# Design review: an antibody Fv against a plasmid-related protein

The target is a plasmid-related protein from Salinisphaeraceae; the sequence used may be one domain of it. The binder is an antibody Fv, a paired heavy-chain and light-chain variable domain. Residues are numbered sequentially along each chain, not by an antibody scheme.

Target sequence: MRTEEILVERYGAYLTLEQLADMLHREPQSLRTSLNQETNALAPLARLRRKIGRRMYFRAADVAAFMEGEHA

Starting Fv: VH: EVKLVESGGGLVQPGGSRKLSCAASGFTFSSDPMAWVRQAPGKGPEWVAFIDIFSHVKYYADTVTGRFTISRENAKNTLYLEMSSLRSEDTAMYYCARVKRYGGGAGVMDYWGQGTSVTVSS VL: DVVMTQTPLSLPVSLGDQASISCRSSQSLLSSKGDNVLHWYLQKPGQSPKLLIYKASNRFSGVPDRFSGSGSGTDFTLKISRVEAEDLGVYFCSQGFDFPITFGGGTKLEIK

Folding the sequences together gives this model.
Amino acid sequence: MRTEEILVERYGAYLTLEQLADMLHREPQSLRTSLNQETNALAPLARLRRKIGRRMYFRAADVAAFMEGEHA
Amino acid sequence: EVKLVESGGGLVQPGGSRKLSCAASGFTFSSDPMAWVRQAPGKGPEWVAFIDIFSHVKYYADTVTGRFTISRENAKNTLYLEMSSLRSEDTAMYYCARVKRYGGGAGVMDYWGQGTSVTVSS
Amino acid sequence: DVVMTQTPLSLPVSLGDQASISCRSSQSLLSSKGDNVLHWYLQKPGQSPKLLIYKASNRFSGVPDRFSGSGSGTDFTLKISRVEAEDLGVYFCSQGFDFPITFGGGTKLEIK
């Protein structure tokens, strides 16, 4: 089963910060901090975030592509 | 009864490679994340690698990044650690461990195997 | 990385004594769900580590009730109410709050 299909089945087409943190086995507050840093391994994913008001969302397709890529 | 049995250790030359295996039984292997932890002689444990149930999320200690690869075959109830470019500081007992989150963070390694010894020496 | 500091390094006791081991973390281990993600392990001679306490205060399956954990945030304590011979070995605290998972340096519980 492809990564995107698994994410969509589990979370839907978009993930909240809390759902992304759950998927990544991270604490939400630690993940938020990491996503705000320009030079860490999560920078590519942070650039794909969408904000609606104060809430962050991530497309499952983008998360899947990030997870399948190399993280430096 | 949860049981984890590591194998594949031994003596290896610096720069060499080794693949460790961990056979799991007594639980639904495919439902739990797994980790490798090592312990050098006379030292405390050092977490080495983590893998989620789908093999999509993998984390490594900085000391092994780029040299070690964690993987799993859920159909065979087996966890693996491929080690390359081995150094003397990689000499340790290597344990596999089952990970449970129990509601937060990276989780806890609740069951550990008995370990397999890797010695990197010329 | 979260640094875990254990004290003491060695804890000589007589059988039947109470023992107390301290663990401090360089940052809070309190999760968004209100759990302190701090664990205690015992490694007996010649054995792999065995989980004793998870999430600061919860005894793992099969662990005697003479073991208790307490603390919050950055300061944690493991207590053994009456030490038995089977309790001897090296105790490690470990944080599972965030990667990398890290361990304290260990406390050797040994007979005076």

Structures and outcomes alike are a computer model's reading of the interface; nothing here was measured at the bench.

## The site

The starting design was modelled across a short target loop, H25 to E27, and the helical residues around it. Heavy-chain CDR-H2 covered the greasy part: F54 sat against target I6, V57 against M23 and L24, and Y59 against L24, with a hydrogen bond to that residue's backbone. H56 hydrogen-bonded to T3 and also touched M67. F50 lay on H25.

The rest was more polar. Heavy-chain R101, in CDR-H3, formed a salt bridge with target D22 and rested on H25, while the backbone of G105 hydrogen-bonded to E27. On the light chain, S32 bonded to E27, F97 packed on E27, D98 paired with R26, and F99 covered H25.

Each design below was compared with the parent sequence, meaning the best design up to that point.

## Heavy-chain G105R and A106P

It seems that the design with G to R at position 105 and A to P at position 106 would bind the target far less strongly than the parent sequence, which was kept. Both residues sit in CDR-H3. In the parent, the G105 backbone bonded to target E27 and A106 lightly touched H25. The model found no reliable placement for the variant, so its contacts can't be compared. The bulk of arginine and the rigidity of proline may not suit this tight stretch, but the two mutations weren't separated.

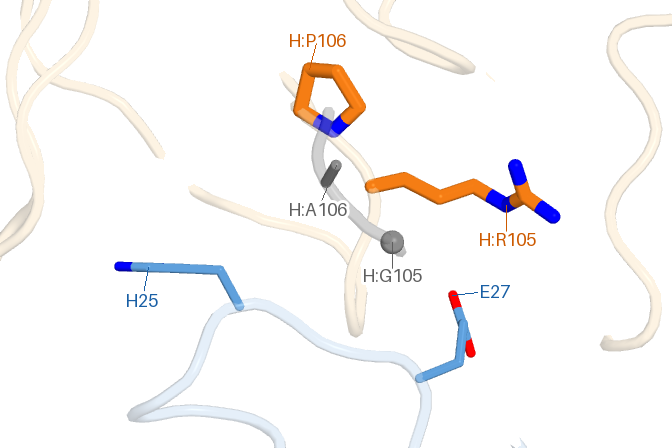
Heavy-chain G105R and A106P near target H25 and E27, with the old side chains in gray, the new ones in orange and the target's residues in blue. Each close-up shows one of several predicted models, with close polar atoms joined by dashes; the description keeps to bonds found in a majority of the models.

## Heavy-chain H56F and R101K

With H to F at position 56 and R to K at position 101, the binder was predicted to hold the target about as tightly as before, and the parent sequence stayed. F56 gave up the hydrogen bond to target T3 and the contact with M67, but packed on T3 and I6. K101 kept the salt bridge with D22 and lost its contact with H25. The G105 bond to E27 also disappeared. A plausible reading is that greasy contact made up for lost polar contact.

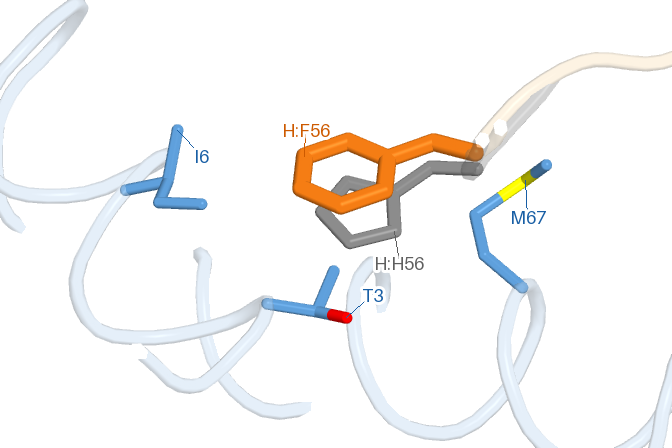
Heavy-chain H56F beside target T3, I6 and M67.

## Heavy-chain F50L and R101P, light-chain D98M

F to L at heavy-chain position 50, R to P at heavy-chain position 101 and D to M at light-chain position 98, against the parent sequence: much weaker, by prediction, and not carried forward. The parent's F50 packed on target H25, R101 paired with D22, and D98 paired with R26. No trustworthy pose emerged for the variant. Proline and methionine carry no charge, so both salt bridges would be lost, which probably hurt; the share due to F50L is unknown.

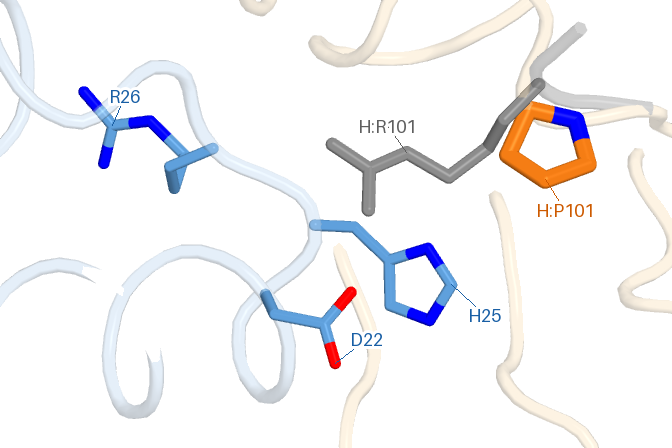
Heavy-chain R101P laid onto the earlier design's pose, near target D22, H25 and R26.

## Heavy-chain F54Y and R101H, light-chain F97Y

The predicted affinity of the design with F to Y at heavy-chain position 54, R to H at heavy-chain position 101 and F to Y at light-chain position 97 probably stayed level with the parent sequence, which remained in place. Y54 still packed on target I6, and Y97 still packed on E27. H101 made only slight contact with D22 and H25, in place of the arginine's salt bridge. Tyrosine keeps phenylalanine's aromatic ring, which may be why both swaps were tolerated.

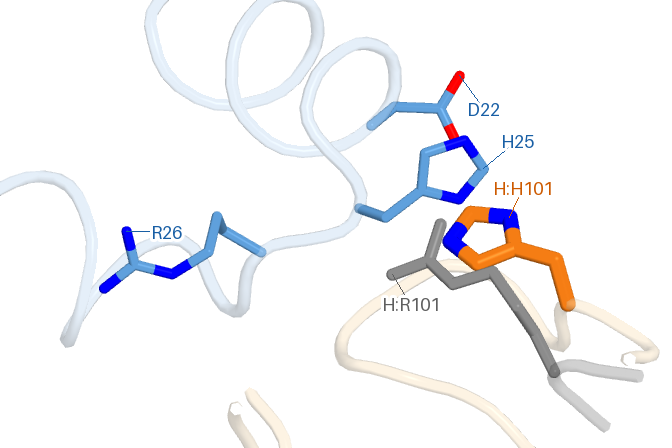
Heavy-chain R101H near target D22, H25 and R26.

## Heavy-chain D52W

The predicted verdict on D to W at position 52, in CDR-H2, was reduced binding, and the parent sequence was kept. D52 had only grazed target H25, whereas W52 packed on M23 and M67. The whole pose shifted with it. R101 now packed on D22, the A106 backbone bonded to H25, and light-chain K33 formed a salt bridge with D22, while H56 lost M67. The contact list looks richer, so it doesn't explain the weaker prediction.

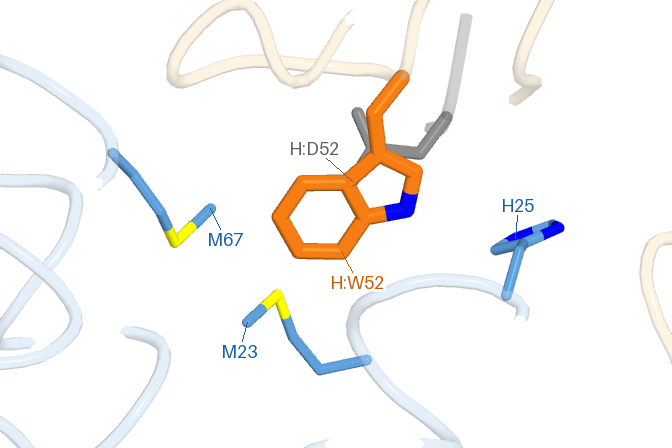
Heavy-chain D52W near target M23, H25 and M67.

## Heavy-chain F50L and A106K

It seems that the design with F to L at position 50 and A to K at position 106 would bind far less strongly than the parent sequence, which again stayed. F50 had packed on target H25, and A106 had brushed the same residue. The model gave no dependable pose for the replacements. Leucine lacks an aromatic ring to lay on H25, and lysine is much larger than alanine; either could be at fault.

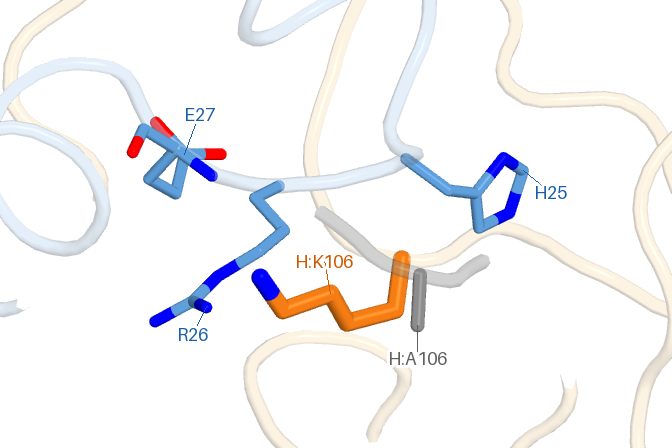
Heavy-chain A106K near target H25, R26 and E27.

## Heavy-chain F50H and F54V

With F to H at position 50 and F to V at position 54, the binder was predicted to hold the target less tightly, so the mutations were dropped. H50 replaced packing on target H25 with a hydrogen bond to it, and D52 gained contacts with H25 too. V54, however, lost F54's steady contact with I6, and H56 came away from M67. Valine is smaller than phenylalanine, so lost greasy contact at position 54 is a likely contributor, though F50H can't be cleared.

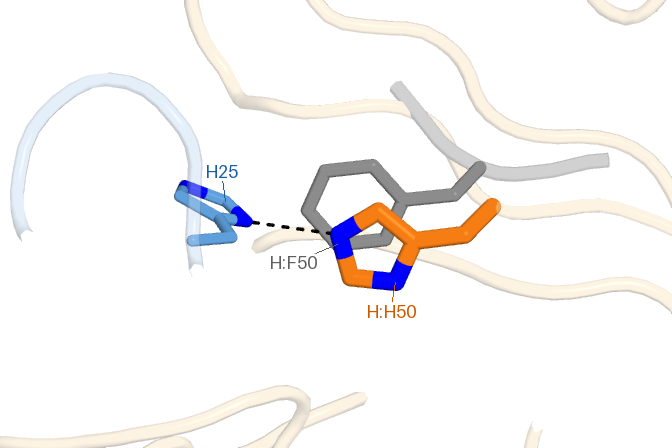
Heavy-chain F50H beside target H25.

## Heavy-chain R101K

R to K at position 101 against the parent sequence: equivalent, by prediction, and not adopted. This single mutation isolates the swap. K101 kept the salt bridge with target D22 and added a hydrogen bond to that residue's backbone, while the packing on H25 was lost. Both side chains are positively charged, which probably explains why one could stand in for the other.

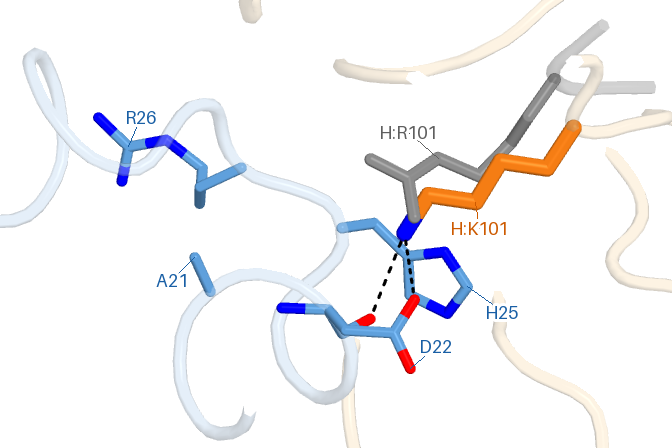
Heavy-chain R101K near target A21, D22, H25 and R26.

## Heavy-chain F54Y and R101K, light-chain F99W

The predicted affinity of the design with F to Y at heavy-chain position 54, R to K at heavy-chain position 101 and F to W at light-chain position 99 probably rose above the parent sequence, and it became the new parent. Y54 still packed on target I6, and K101 held D22 as it did alone. W99, in CDR-L3, traded packing on H25 for a hydrogen bond to its backbone. The G105 bond to E27 was lost. R101K alone had changed little, so the gain more likely came from F99W, F54Y or the combination.

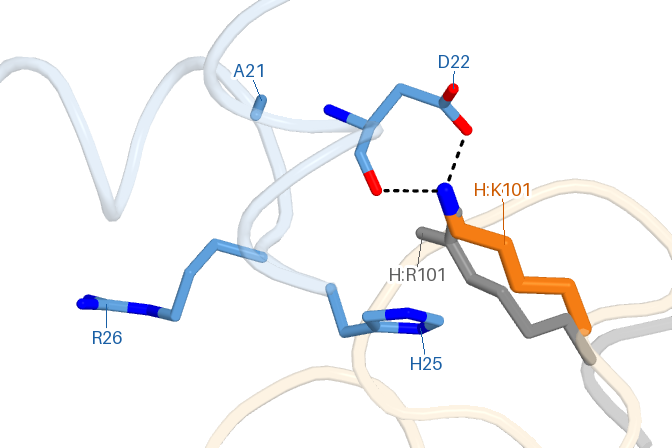
Heavy-chain R101K near target A21, D22, H25 and R26, in the design that also carries F54Y and F99W.

## Heavy-chain Y54K and light-chain F97K

The predicted verdict on Y to K at heavy-chain position 54 with F to K at light-chain position 97 was reduced binding, and the parent sequence stayed. K54 lost its steady contact with target I6, while K97 still packed on E27. Heavy-chain Y59 picked up R26, but light-chain D98 lost its salt bridge there. A charged lysine is a poor match for greasy I6, which may account for part of the drop.

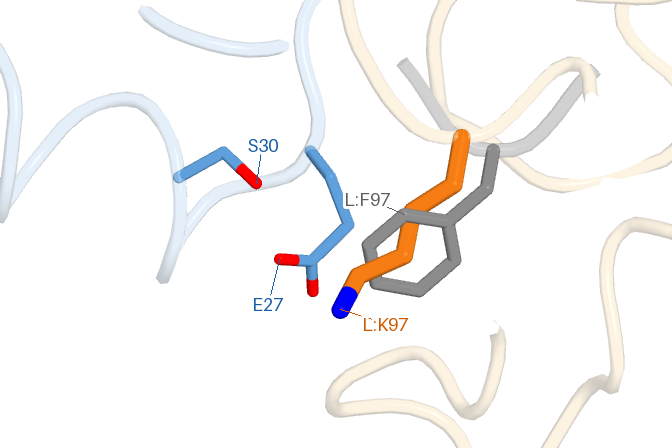
Light-chain F97K near target E27 and S30.

## Light-chain W99I

It seems that the design with W to I at position 99 would bind the target less strongly than the parent sequence, which was retained. W99 had hydrogen-bonded to the backbone of target H25; I99 made no steady contact with the target. Isoleucine's side chain can't form hydrogen bonds, and as this was the only mutation, the loss belongs to this position.

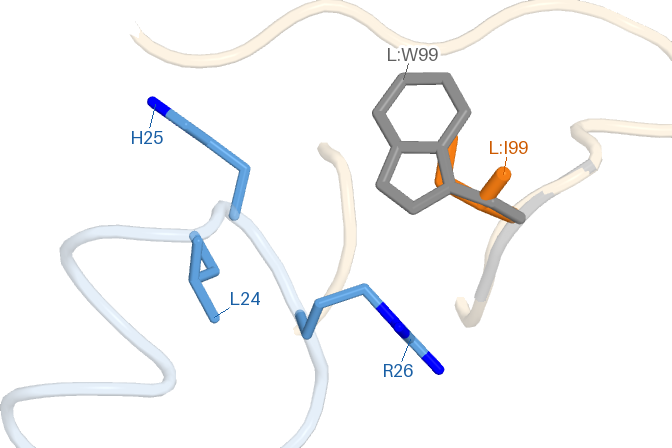
Light-chain W99I near target L24, H25 and R26.

## Heavy-chain V57I and V99G, light-chain W99I

With V to I at heavy-chain position 57, V to G at heavy-chain position 99 and W to I at light-chain position 99, the binder was predicted to hold the target less tightly, and none was kept. I57 spread from target L24 onto M23 and M67 as well. Heavy-chain residue 99 touched nothing steadily before or after. Light-chain I99 again lost the bond to H25 and only grazed R26. The extra greasy contact evidently didn't offset the rest.

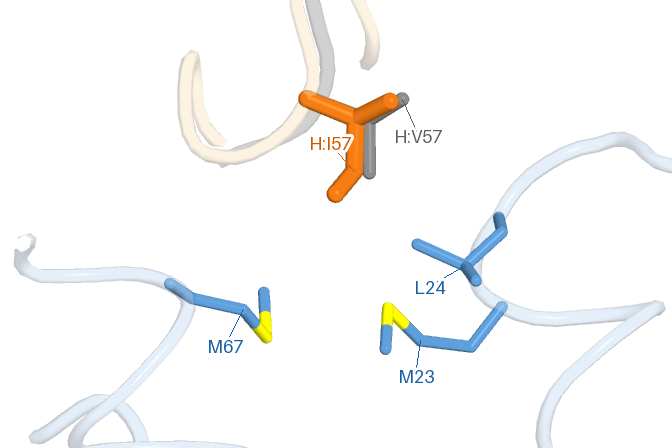
Heavy-chain V57I near target M23, L24 and M67.

## Heavy-chain H56F and light-chain K33Y

H to F at heavy-chain position 56 and K to Y at light-chain position 33, against the parent sequence: stronger, by prediction, and carried forward. F56 exchanged H56's hydrogen bond to target T3 for packing on T3 and I6. In CDR-L1, K33 had made no steady contact, while Y33 packed on P28. K101 also regained contact with H25. New aromatic contact at both positions is a reasonable explanation, but the shares can't be divided.

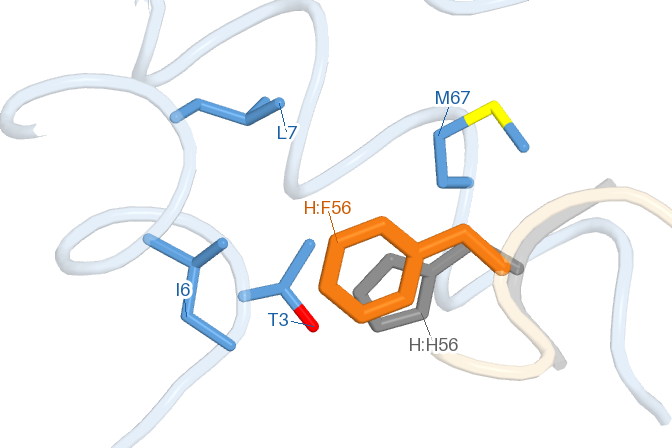
Heavy-chain H56F near target T3, I6, L7 and M67.

## Heavy-chain Y54K, light-chain D98E and W99S

The predicted affinity of the design with Y to K at heavy-chain position 54, D to E at light-chain position 98 and W to S at light-chain position 99 probably sank far below the parent sequence, which stayed. K54 lost target I6, S99 lost H25, and E98 lost both the salt bridge with R26 and the hydrogen bond to S30. Glutamate has aspartate's charge but is longer, so charge alone may not be enough here. Three anchors failed together, and none can be singled out.

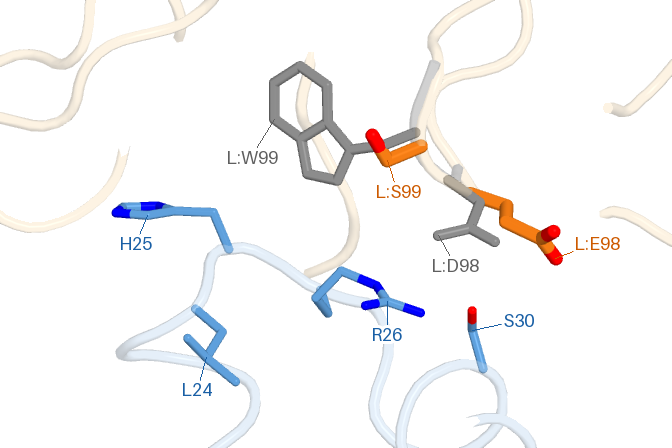
Light-chain D98E and W99S near target L24, H25, R26 and S30.

## Heavy-chain F56H, V99I and K101S

The predicted verdict on F to H at position 56, V to I at position 99 and K to S at position 101 was reduced binding, and the parent sequence was kept. H56 regained its hydrogen bond to target T3 and still packed on T3 and I6. I99 stayed out of contact, as V99 had. S101 lost everything K101 had made with D22 and H25, and light-chain D98 lost R26. Serine is short and uncharged, so the missing salt bridge is a likely contributor.

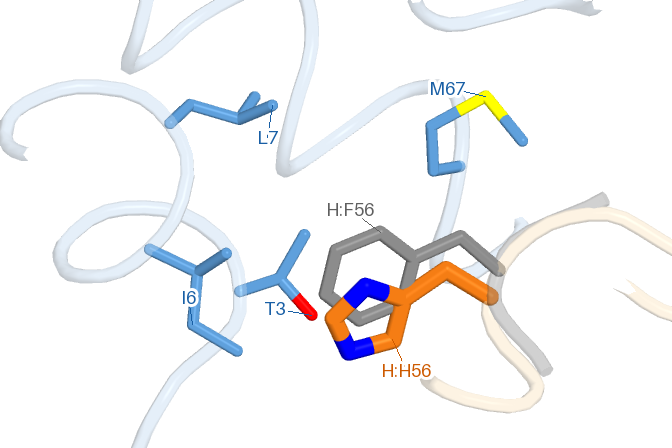
Heavy-chain F56H near target T3, I6, L7 and M67.

## Heavy-chain D52W in the newer parent

It seems that the design with D to W at position 52, now in the parent carrying F56 and light-chain Y33, would bind the target more strongly, and it became the new parent. D52 had barely met target H25; W52 packed on R10 and M23. F56 extended onto L7 and M67, and the A106 backbone bonded to H25. V57 lost L24, and light-chain D98 lost S30. The same mutation had looked harmful in the starting design, so its value seems to depend on its surroundings, perhaps on the aromatic residue at position 56.

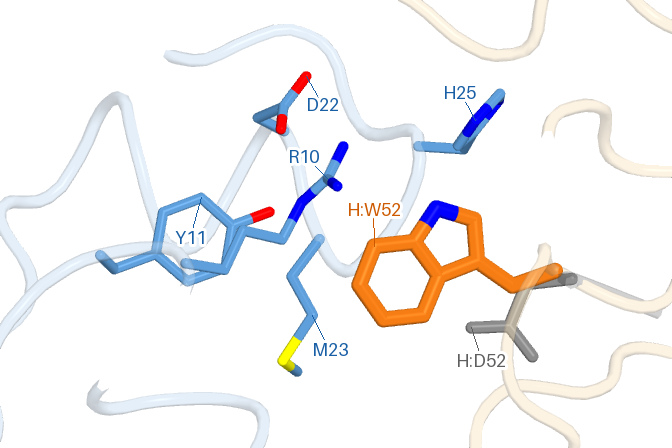
Heavy-chain D52W near target R10, Y11, D22, M23 and H25.

## Heavy-chain Y54T and F56Y, light-chain F97Y

With Y to T at heavy-chain position 54, F to Y at heavy-chain position 56 and F to Y at light-chain position 97, the binder was predicted to hold the target far less tightly, and the parent sequence stood. T54 only skimmed target T3 and I6. Y56 kept M67 and reached E68, but lost T3, I6, L7 and M23. Y97 gained a hydrogen bond to E27. W52 also came off R10. The likeliest cause is the loss of greasy contact in CDR-H2, shared between positions 54 and 56.

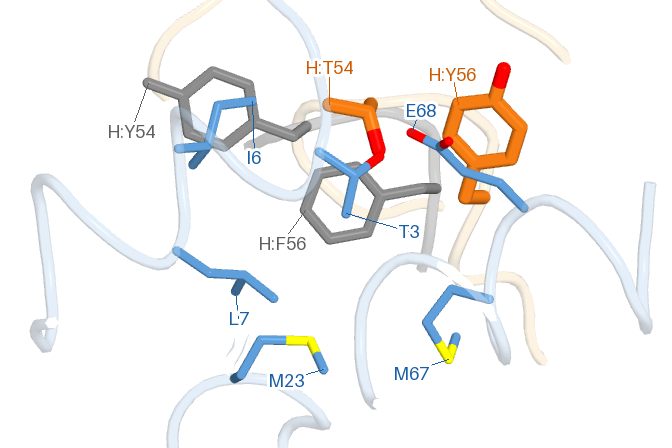
Heavy-chain F56Y and Y54T near target T3, I6, L7, M23, M67 and E68.

## The best design

The best design overall was the one that added D52W to the newer parent. It carries heavy-chain D52W, F54Y, H56F and R101K with light-chain K33Y and F99W, and is predicted to bind far more strongly than the starting Fv.

Best Fv: VH: EVKLVESGGGLVQPGGSRKLSCAASGFTFSSDPMAWVRQAPGKGPEWVAFIWIYSFVKYYADTVTGRFTISRENAKNTLYLEMSSLRSEDTAMYYCARVKKYGGGAGVMDYWGQGTSVTVSS VL: DVVMTQTPLSLPVSLGDQASISCRSSQSLLSSYGDNVLHWYLQKPGQSPKLLIYKASNRFSGVPDRFSGSGSGTDFTLKISRVEAEDLGVYFCSQGFDWPITFGGGTKLEIK

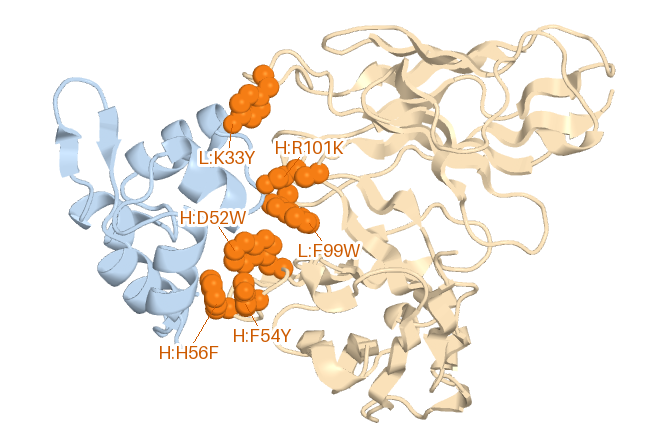
The whole final complex, with the target in pale blue, the binder in pale orange and the side chains that differ from the start as orange spheres.

## What this target wants from a binder

The predictions favor a heavy-chain CDR-H2 that lays aromatic side chains over the target's greasy helical surface. Position 54 wants phenylalanine or tyrosine against I6; valine, lysine and threonine all lost steady contact there, always in designs with other mutations. Position 56 does best with phenylalanine, which in the final design reaches T3, I6, L7, M23 and M67. Histidine is workable, and tyrosine is doubtful. Tryptophan at position 52 is worth trying only once the surroundings suit it. Phenylalanine at position 50 is the safe choice over H25, since leucine and histidine appeared only in weaker designs.

In CDR-H3, a positive charge at position 101 suits target D22, and lysine serves as well as arginine. Histidine was tolerated in one combination; proline and serine came with losses. Positions 105 and 106 are best left small.

On the light chain, tryptophan at position 99 is the best-supported choice, because replacing it with isoleucine alone weakened the prediction. Aspartate at position 98 suits R26, and even glutamate is a risk. Tyrosine at position 33 adds contact with P28, while position 97 can be phenylalanine or tyrosine over E27. What to avoid, above all, is trading aromatic contact around I6 for small or charged side chains, or giving up the charged partners of D22 and R26.